# Designing a minibinder against a bacterial chemotaxis methylesterase

The target is the chemotaxis response regulator protein-glutamate methylesterase of group 2 operon, a bacterial protein; the sequence shown may be only one of its domains.

Target sequence: MADPIKVVLIEDSAVALEIMKRLLDSAPEVEVVGTAQDGEQGLAVIAQTQPDVICTDLQMPKMDGLAFTKKVMSDFPRPILVVSNAVHPGNDVDNIFNLMSAGALDFFPKPTSGSATDYEKLKTALITKIKVLADKAK

Starting binder, 89 residues: SNFTKLDKLTEEEQRKERIEFMIELVREKAKKLKNEKEYHEVFAEAFKIMARRGLSKKDKEIVIKEAKKDLTPEQVRVLKEEYKIFLAQ

In silico complex, binder last:
């Protein structure tokens, strides 16, 4: 059996964090190796756990998520999946474009409550995104 | 927060936000391009990014329609050419 993809989750909402963690824990292809509720805690957890992929929300009141993305790529370059329904490139357009082109950054819609059928489709799509990001980081 | 938070967006609102993101990305990237080679490289890659993000053919056509309003005639020509090439793959 292949080793699972190590994932760190960064999400400031305890409810959203629990939803994401439960979704990923149900999938044998991935392993949540750490969680954080803000960017500074996230950087520390990333350093400690050395994940394959980082899942983060950019819509946190205290953190500029695009600035967080740049910090990760500077200190501990790992692919990042941004779990958010609204992101604007702003003044970082070259960095965002280059990272997306290189397969080091991608976006995924934030999960919401739904039927079991919707949950399984969302889980499959999320796991597929994580696998693609992890493979491109080789 | 209600200011930038979209946690409860409908599926249609989420689709609209993905389209607006790509419109902004293409517009802002195009402002920095200096020659036809760069137009080709960047616009080809933009369509690949749109596909990876799950934008439908209709969604991509909306991005083209809106982004071209801020592009030079040369950039519009290349954007449309690269779209045709992308569709042929």
């Amino acid at each position: 059996m292949a080793d699972p993809i190590k994932v760190v989750l960064i999400e400031d909402s305890a409810v959203a964090l629990e939803i994401m963690k439960r979704l990923l824990d149900s999938a044998p292809e991935v392993e949540v190796v750490g969680t954080a509720q803000d960017g500074e805690q996230g950087l520390a957890v990333i350093a400690q756990t050395q994940p394959d992929v980082i899942c983060t929300d950019l819509q946190m009141p205290k953190m500029d998520g695009l600035a967080f993305t740049k910090k990760v790529m500077s200190d501990f370059p790992r692919p990042i999946l941004v779990v958010s329904n609204a992101v604007h490139p702003g003044n970082d357009v070259d960095n965002i474009f280059n990272l997306m082109s290189a397969g080091a950054l991608d976006f995924f819609p934030k999960p919401t409550s739904g039927s079991a059928t919707d949950y399984e489709k969302l889980k499959t799509a999320l796991i597929t995104k994580i696998k693609v990001l992890a493979d491109k980081a080789k | 927060s209600n200011f930038t938070k979209l946690d409860k967006l409908t599926e249609e609102e989420q689709r609209k936000e993905r389209i607006e993101f790509m419109i902004e990305l293409v517009r802002e990237k195009a402002k920095k391009l200096k020659n036809e080679k760069e137009y080709h490289e960047v616009f080809a890659e933009a369509f690949k990014i749109m596909a990876r993000r799950g934008l439908s053919k209709k969604d991509k056509e909306i991005v083209i329609k809106e982004a071209k309003k801020d592009l030079t005639p040369e950039q519009v020509r290349v954007l449309k050419e690269e779209y045709k090439i992308f569709l042929a793959q």

The structures and the effects of every mutation below were computed, not measured in an experiment.

## 1. Trial 1: L25R

L25 sits on the binder's first helix, where it rested against the target's P89 and F97. The mutation swapped this greasy side chain for a long, positively charged one. For the binder in complex with the target, L25R was predicted to be a strongly affinity-reducing change, so the starting design remained the best so far. The model could not settle on a reliable placement for the variant, so its new contacts cannot be read. A likely reason is that a charge is costly to bury between a proline and a phenylalanine.

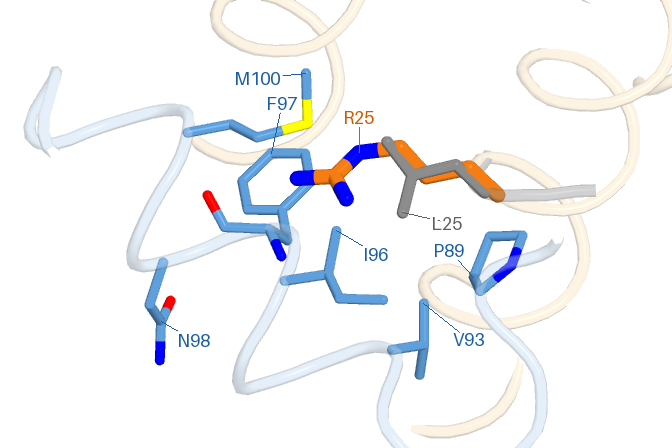
L25R, with the variant laid onto the earlier design's pose: old side chain gray, new one orange, and target residues including P89, F97 and M100 blue. Here and below, any dashes link polar atoms that lie close in one sampled model; the text goes by what most predictions agree on, which may be fewer bonds.

## 2. Trial 2: I49D

I49, on the binder's second helix, was in contact with F97, M100 and S101 of the target. Aspartate is shorter, and it carries a negative charge. With I49D introduced, the predicted verdict for binding was a large impairment, and the mutation was dropped. Again no dependable binding pose emerged. The probable cause is the loss of a hydrophobic side chain facing F97 and M100, with a charge put in its place.

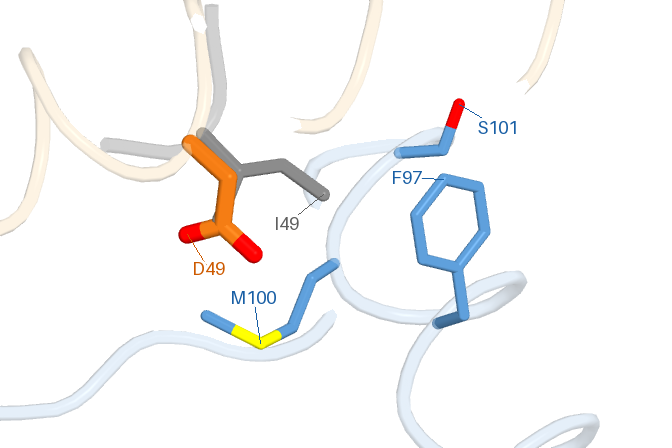
I49D, with the variant laid onto the earlier design's pose, near the target's F97, M100 and S101.

## 3. Trial 3: K29H

K29, on helix 1, formed a salt bridge with the target's D94 and also lay against F97. Swapped into the best design so far, K29H was predicted to impair binding to the target severely. The starting design was kept once more. The variant's pose was too uncertain to show what H29 touches. Histidine is shorter than lysine and mostly uncharged at neutral pH, so the pairing with D94 was probably weakened or lost.

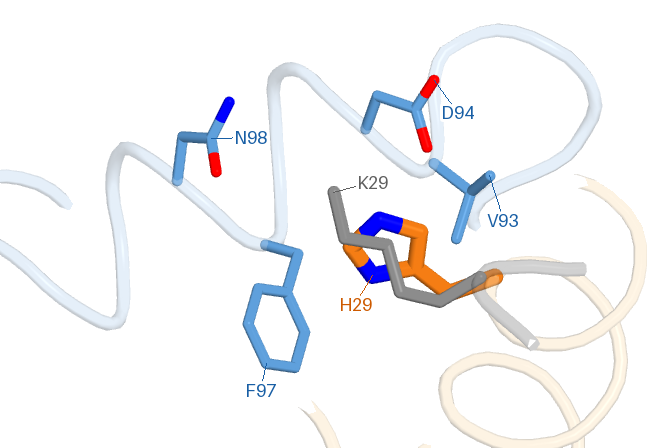
K29H, near the target's V93, D94, F97 and N98.

## 4. Trial 4: E45L

E45, on helix 2, leaned on the target's F97 and S101 and hydrogen-bonded to S101. Leucine can keep the first kind of contact but not the hydrogen bond. Carrying E45L, the complex with the target was predicted to be more stable than the best design so far, and the mutation was carried forward. L45 touched only F97, but the whole binder shifted. T10 and Q14 now met T128 and E17 paired with K129, while E24 lost its hydrogen bond to H88. The gain may owe as much to this resettling as to leucine's fit against F97.

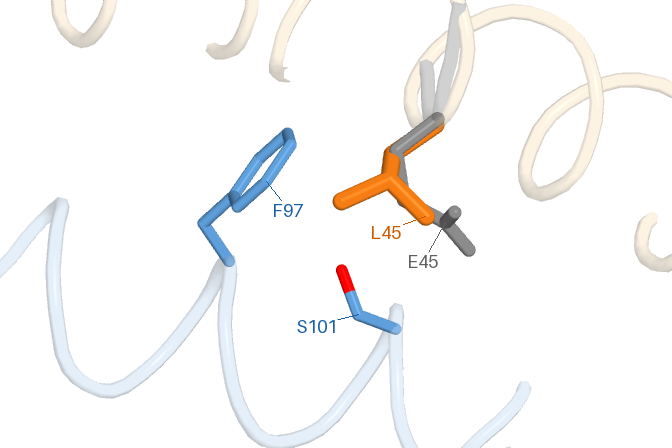
E45L, with the old binder laid onto the new pose, near the target's F97 and S101.

## 5. Trial 5: R52Y

In the new best design, R52 on helix 2 lay against the target's G103 and L105. Tyrosine replaces its flexible, charged chain with a rigid aromatic ring. For R52Y, the model expected binding to fall sharply, and the arginine stayed. No trustworthy pose was found for Y52. The arginine's contacts were modest and do not explain so large a loss.

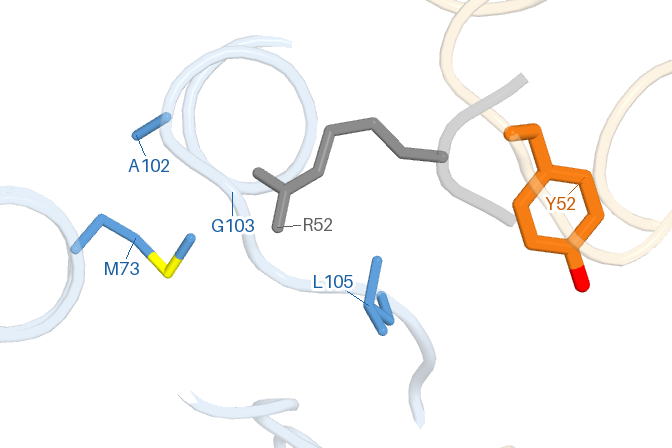
R52Y, with the variant laid onto the earlier design's pose, near the target's M73, A102, G103 and L105.

## 6. Trial 6: R53M

R53, the next residue along helix 2, did three things: it touched the target's M100, its side chain hydrogen-bonded to the backbone of L105, and it formed a salt bridge with D106. Methionine is uncharged but similarly long. Owing to R53M, the complex was predicted to stay about as intact as before, so the best design so far was left unchanged. M53 rested on M100 and F107, and F3 gained contacts with K131, V132 and D135, while E17 lost its pairing with K129. New hydrophobic contact may have made up for the lost polar bonds.

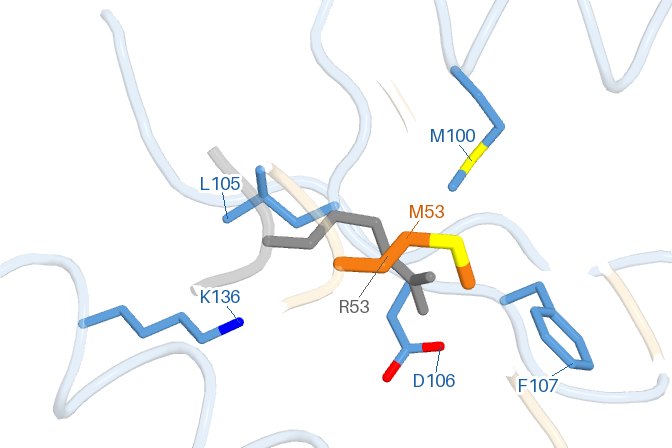
R53M, near the target's M100, L105, D106 and F107.

## 7. Trial 7: R52I

This trial returned to R52, still beside the target's G103 and L105, and tried a compact, greasy isoleucine. For the binder in complex with the target, R52I was predicted to be a strongly affinity-reducing change, and it was not kept. As with tyrosine, the model gave no reliable pose. Two very different uncharged side chains have now failed here, which suggests that the arginine's charge or its hydrogen-bonding ability matters, though its listed contacts do not show how.

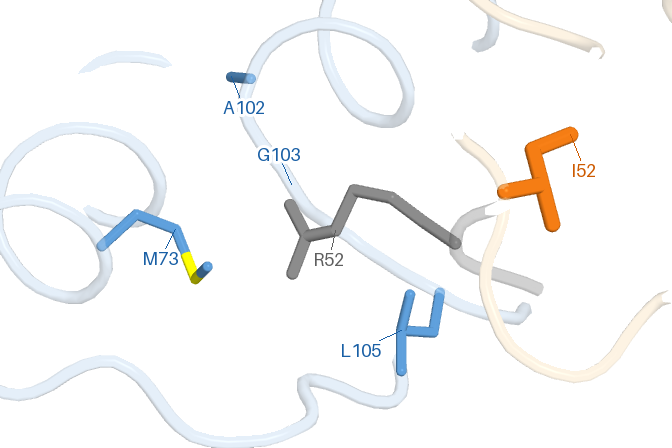
R52I, with the variant laid onto the earlier design's pose, near the target's M73, A102, G103 and L105.

## 8. Trial 8: R53E

Here R53, with its salt bridge to the target's D106, its hydrogen bond to the L105 backbone and its contact with M100, became a glutamate, reversing the charge. With R53E introduced, the predicted verdict for binding was impairment, and the arginine was retained. E53 still touched M100 and found a new partner in K129, but it also sat close to D106. The binder shifted, and T10 and Q14 both lost T128. Repulsion between two negative charges is the likely reason.

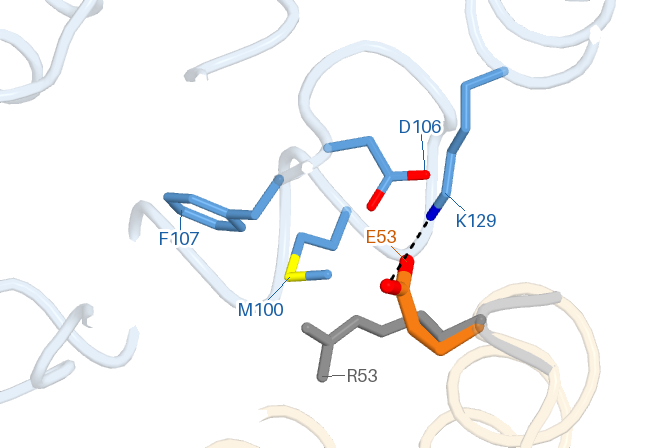
R53E, with the old binder laid onto the new pose, near the target's M100, D106, F107 and K129.

## 9. Trial 9: E17A + K29H + R53D

Three charged residues changed together. E17 paired with the target's K129, K29 paired with D94 and lay against V93 and F97, and R53 held M100, L105 and D106 as before. Swapped into the best design so far, the combination was predicted to impair binding to the target severely, and none of it was kept. No pose could be trusted. All three salt bridges were put at risk at once. K29H had already failed alone on the starting design, but the shares of the three cannot be separated.

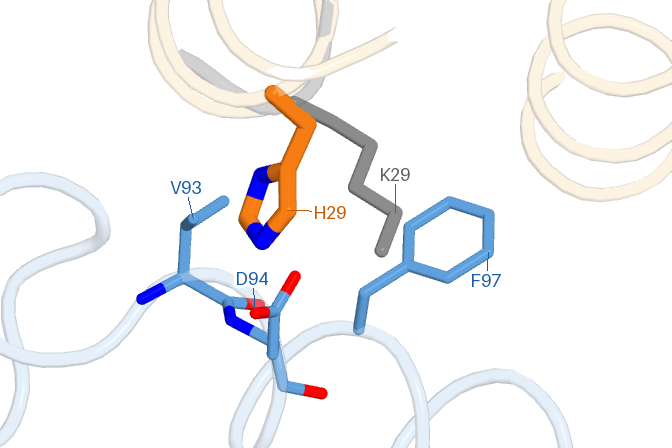
K29H from the triple mutant, with the variant laid onto the earlier design's pose, near the target's V93, D94 and F97.

## 10. Trial 10: L25I + R52H + R53I

L25 rested on the target's P89 and F97, R52 on G103 and L105, and R53 on M100, with its polar bonds to L105 and D106. Carrying all three mutations, the complex with the target was predicted to be much less stable than the best design so far, which therefore stood. The model again offered no dependable pose. Losing arginine at 52 had been harmful twice before, so R52H may be a large part of this, but the trial cannot show whether L25I or R53I added to the damage.

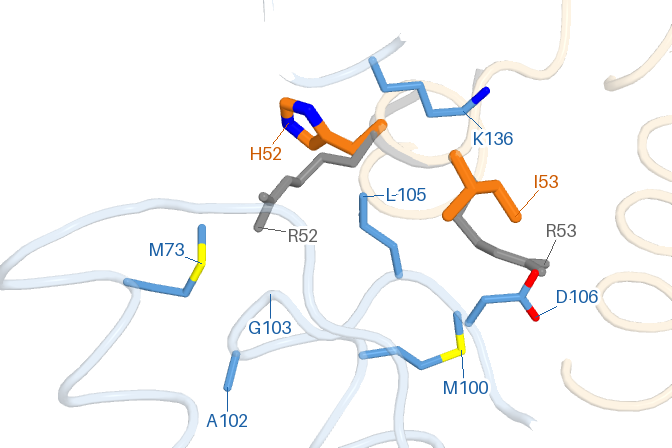
R52H and R53I, with the variant laid onto the earlier design's pose, near the target's M100, G103, L105 and D106.

## 11. Trial 11: E17R + R18K + L25P

All three positions are on helix 1. E17 paired with the target's K129, R18 sat near the similarly charged K136, and L25 covered P89 and F97. For this combination, the model expected binding to fall sharply, and the mutations were discarded. No reliable pose was produced. Proline tends to disrupt helices, so L25P is a plausible contributor, but nothing here isolates it.

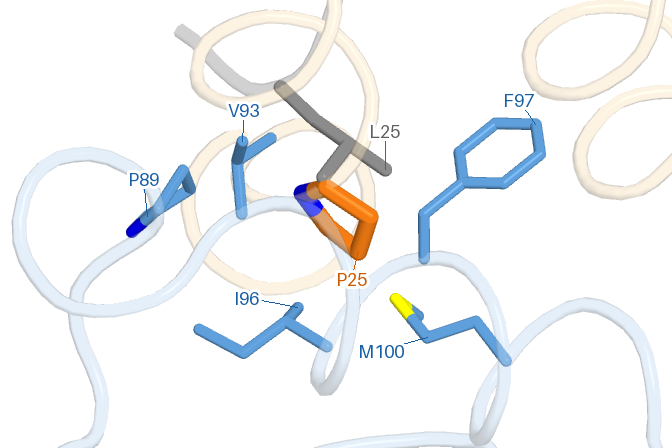
L25P, with the variant laid onto the earlier design's pose, near the target's P89, V93, F97 and M100.

## 12. Trial 12: E11M

E11, near the start of helix 1, had no lasting contact with the target. Methionine removes its charge and offers a flexible hydrophobic chain. Owing to E11M, the complex was predicted to strengthen, and the mutation joined the best design so far. M11 reached V132, F3 settled against K131 and V132, and the backbone of N2 hydrogen-bonded to K131. E17 lost its salt bridge with K129. The likely gain is hydrophobic contact with V132 where there had been none.

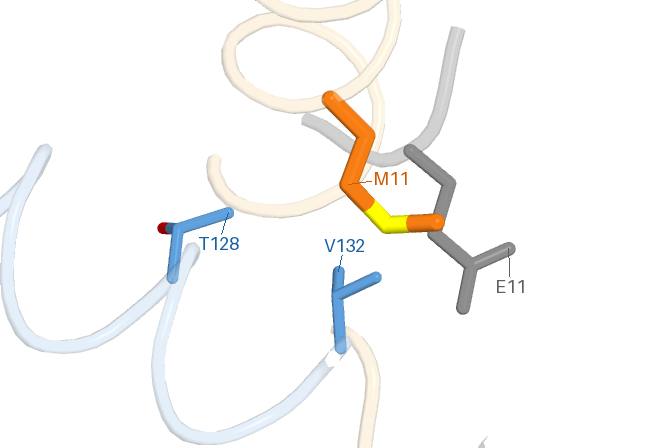
E11M, near the target's T128 and V132.

## 13. Trial 13: L6A + D7Q + L45E

L6 touched the target's T124, D7 formed a salt bridge with K131, and L45 lay on F97. The last mutation restores the original glutamate. For the binder in complex with the target, the trio was predicted to be an affinity-enhancing change, and all three were carried forward. A6 made only slight contact with T124. Q7 hydrogen-bonded to both E29 and K131, and E45 regained its hydrogen bond to S101. An uncharged glutamine can bond to an acid and a base alike, which may have helped, but the trial does not divide the credit.

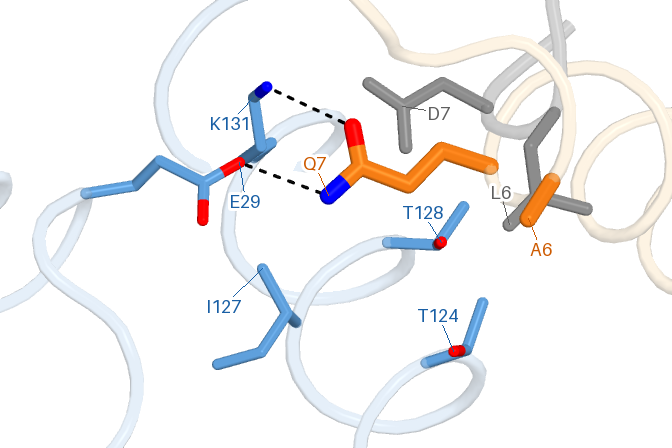
D7Q and L6A, near the target's E29, T124, T128 and K131.

## 14. Trial 14: A6P + E24D + A46I

A6 only grazed the target's T124, and A46 only grazed F97. E24 sat against P89, and its side chain hydrogen-bonded to the backbone of G90. With these mutations introduced, the predicted verdict for binding was impairment, and the best design so far was kept. P6 touched nothing consistently, I46 gained fuller contact with F97, and D24 kept P89 but lost G90. The N-terminal contacts of S1 with D135, and of N2 and F3 with K131, also went. Aspartate's shorter reach may explain the loss of G90, but the overall result belongs to the group.

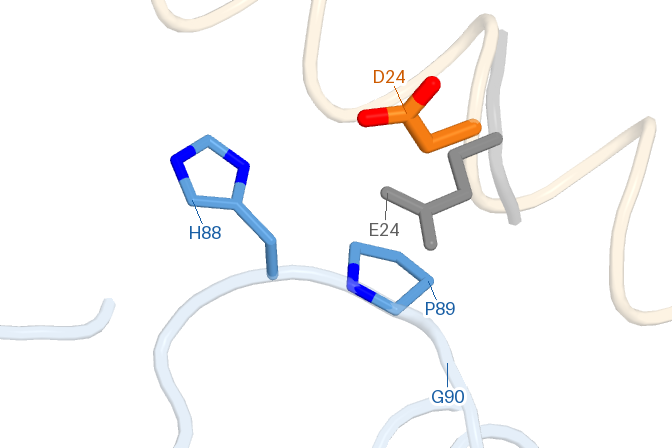
E24D, near the target's H88, P89 and G90.

## 15. Trial 15: E45T

E45 was again touching the target's F97 and S101, with a hydrogen bond to S101. Threonine is smaller and uncharged. Swapped into the best design so far, E45T was predicted to leave binding to the target essentially unaltered, so glutamate stayed. T45 kept both neighbors but not the hydrogen bond, which suggests that this bond contributes little.

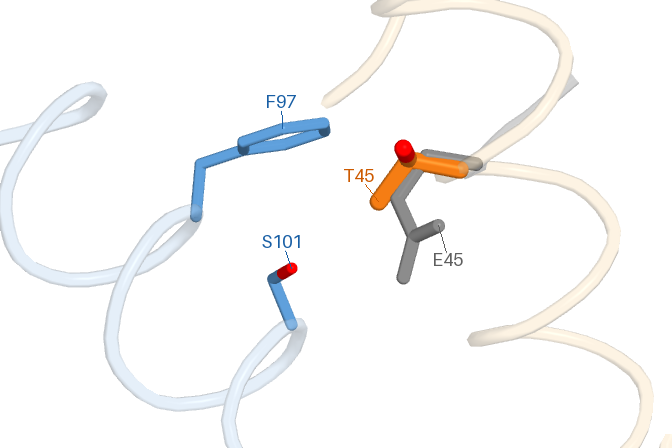
E45T, near the target's F97 and S101.

## 16. Trial 16: A6L

This mutation put leucine back at position 6, where alanine had only a light touch on the target's T124. Carrying A6L, the complex with the target was predicted to be less stable than the best design so far, and alanine was retained. L6 made fuller contact with T124, and R53 also reached L105. The contacts grew while the prediction worsened, so they do not explain the result. The trial does show, in isolation, that alanine is preferred to leucine in this design.

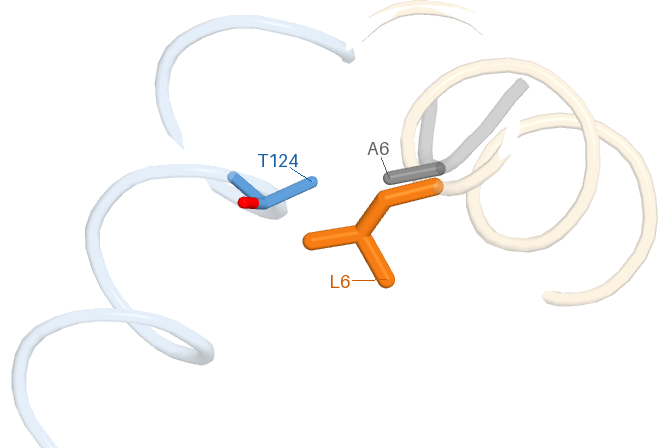
A6L, near the target's T124.

## 17. Trial 17: F3Y + Q7P + R53V

F3, in the loop before helix 1, lay on the target's K131 and V132. Q7 hydrogen-bonded to E29 and K131, and R53 held M100, L105 and D106. For this combination, the model expected binding to fall sharply, and it was rejected. The binder shifted. Y3 and P7 were left with only glancing contacts, V53 met F107, and S1, N2 and T10 lost their partners. The N-terminal segment seems to have come away from its site, though which mutation caused this is unresolved.

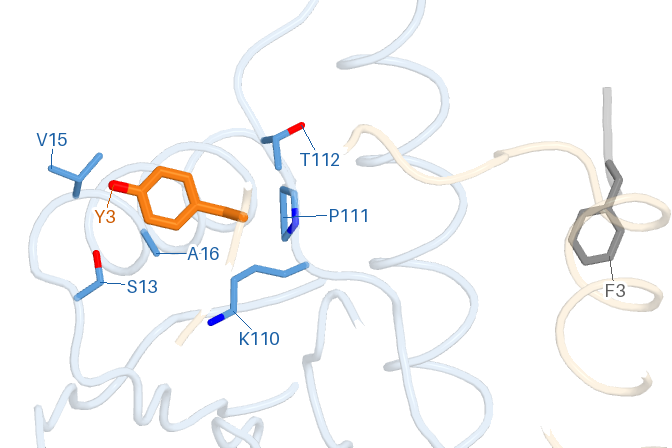
F3Y, with the old binder laid onto the new pose, near the target's S13, K110, P111 and T112.

## 18. Trial 18: F21W + E28Q + A46V

F21 filled a hydrophobic patch formed by the target's V87, P89, I96, M100 and F107. E28 touched P89, G90 and V93, and A46 just met F97. Owing to these mutations, the complex was predicted to stay about as intact as before, and they were not adopted. W21 kept most of the patch and its side chain hydrogen-bonded to the V87 backbone, Q28 let go of P89, and V46 changed little. E24 lost its bond to G90. Tryptophan is also large and aromatic, which may be why the patch accepted it.

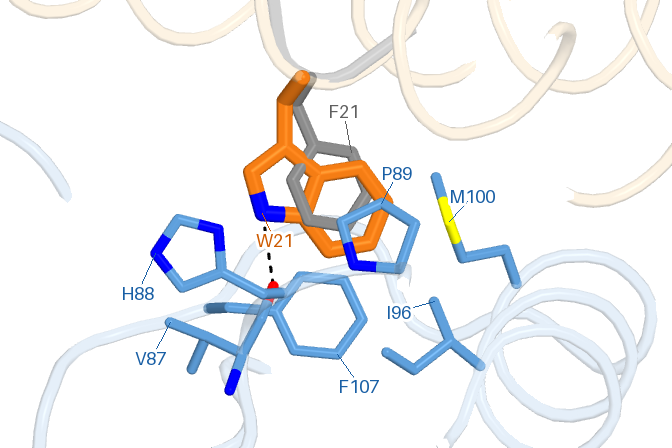
F21W, near the target's V87, P89, M100 and F107.

## The best design overall

The best design is the one that emerged from trial 13. It differs from the start by L6A, D7Q and E11M, with position 45 back to glutamate, and it is predicted to bind far better than the starting design.

Final binder: SNFTKAQKLTMEEQRKERIEFMIELVREKAKKLKNEKEYHEVFAEAFKIMARRGLSKKDKEIVIKEAKKDLTPEQVRVLKEEYKIFLAQ

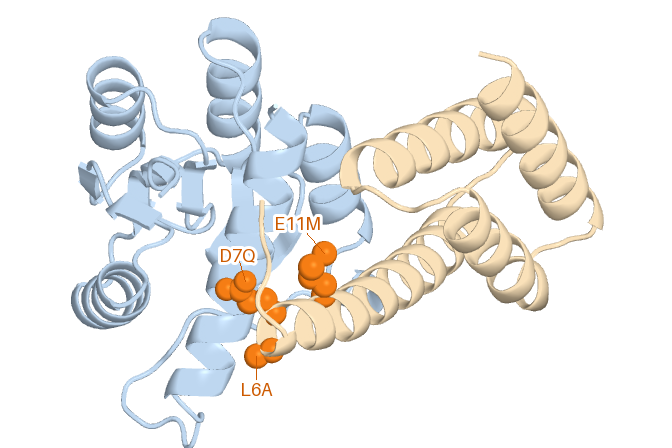
The whole final complex, with the target pale blue, the binder pale orange, and the side chains that differ from the start as orange spheres.

## What this target wants from a binder

The predictions favor a hydrophobic core flanked by well-placed charges. On the binder, F21, L25 and I49 cover the target's P89, F97 and M100. Position 21 needs a large aromatic; tryptophan seemed tolerable, though it was tested only in company. Positions 25 and 49 need greasy side chains, and a charge at either was predicted to be very damaging.

Around that core, K29 should stay a lysine facing D94, since histidine failed alone. R52 should stay an arginine: tyrosine and isoleucine each failed alone, for reasons the contacts leave unclear. Position 53 is more forgiving. Arginine suits D106 and methionine did about as well, but glutamate was worse. Position 45 accepts glutamate or threonine about equally, and leucine also served in an earlier design.

At the N-terminal end, methionine at 11 is favored for its contact with V132, and alanine is favored over leucine at 6. Glutamine at 7 looks well suited to E29 and K131, although its benefit was never isolated. Proline within helix 1 is best avoided as a precaution, since it appeared only in combinations that lost.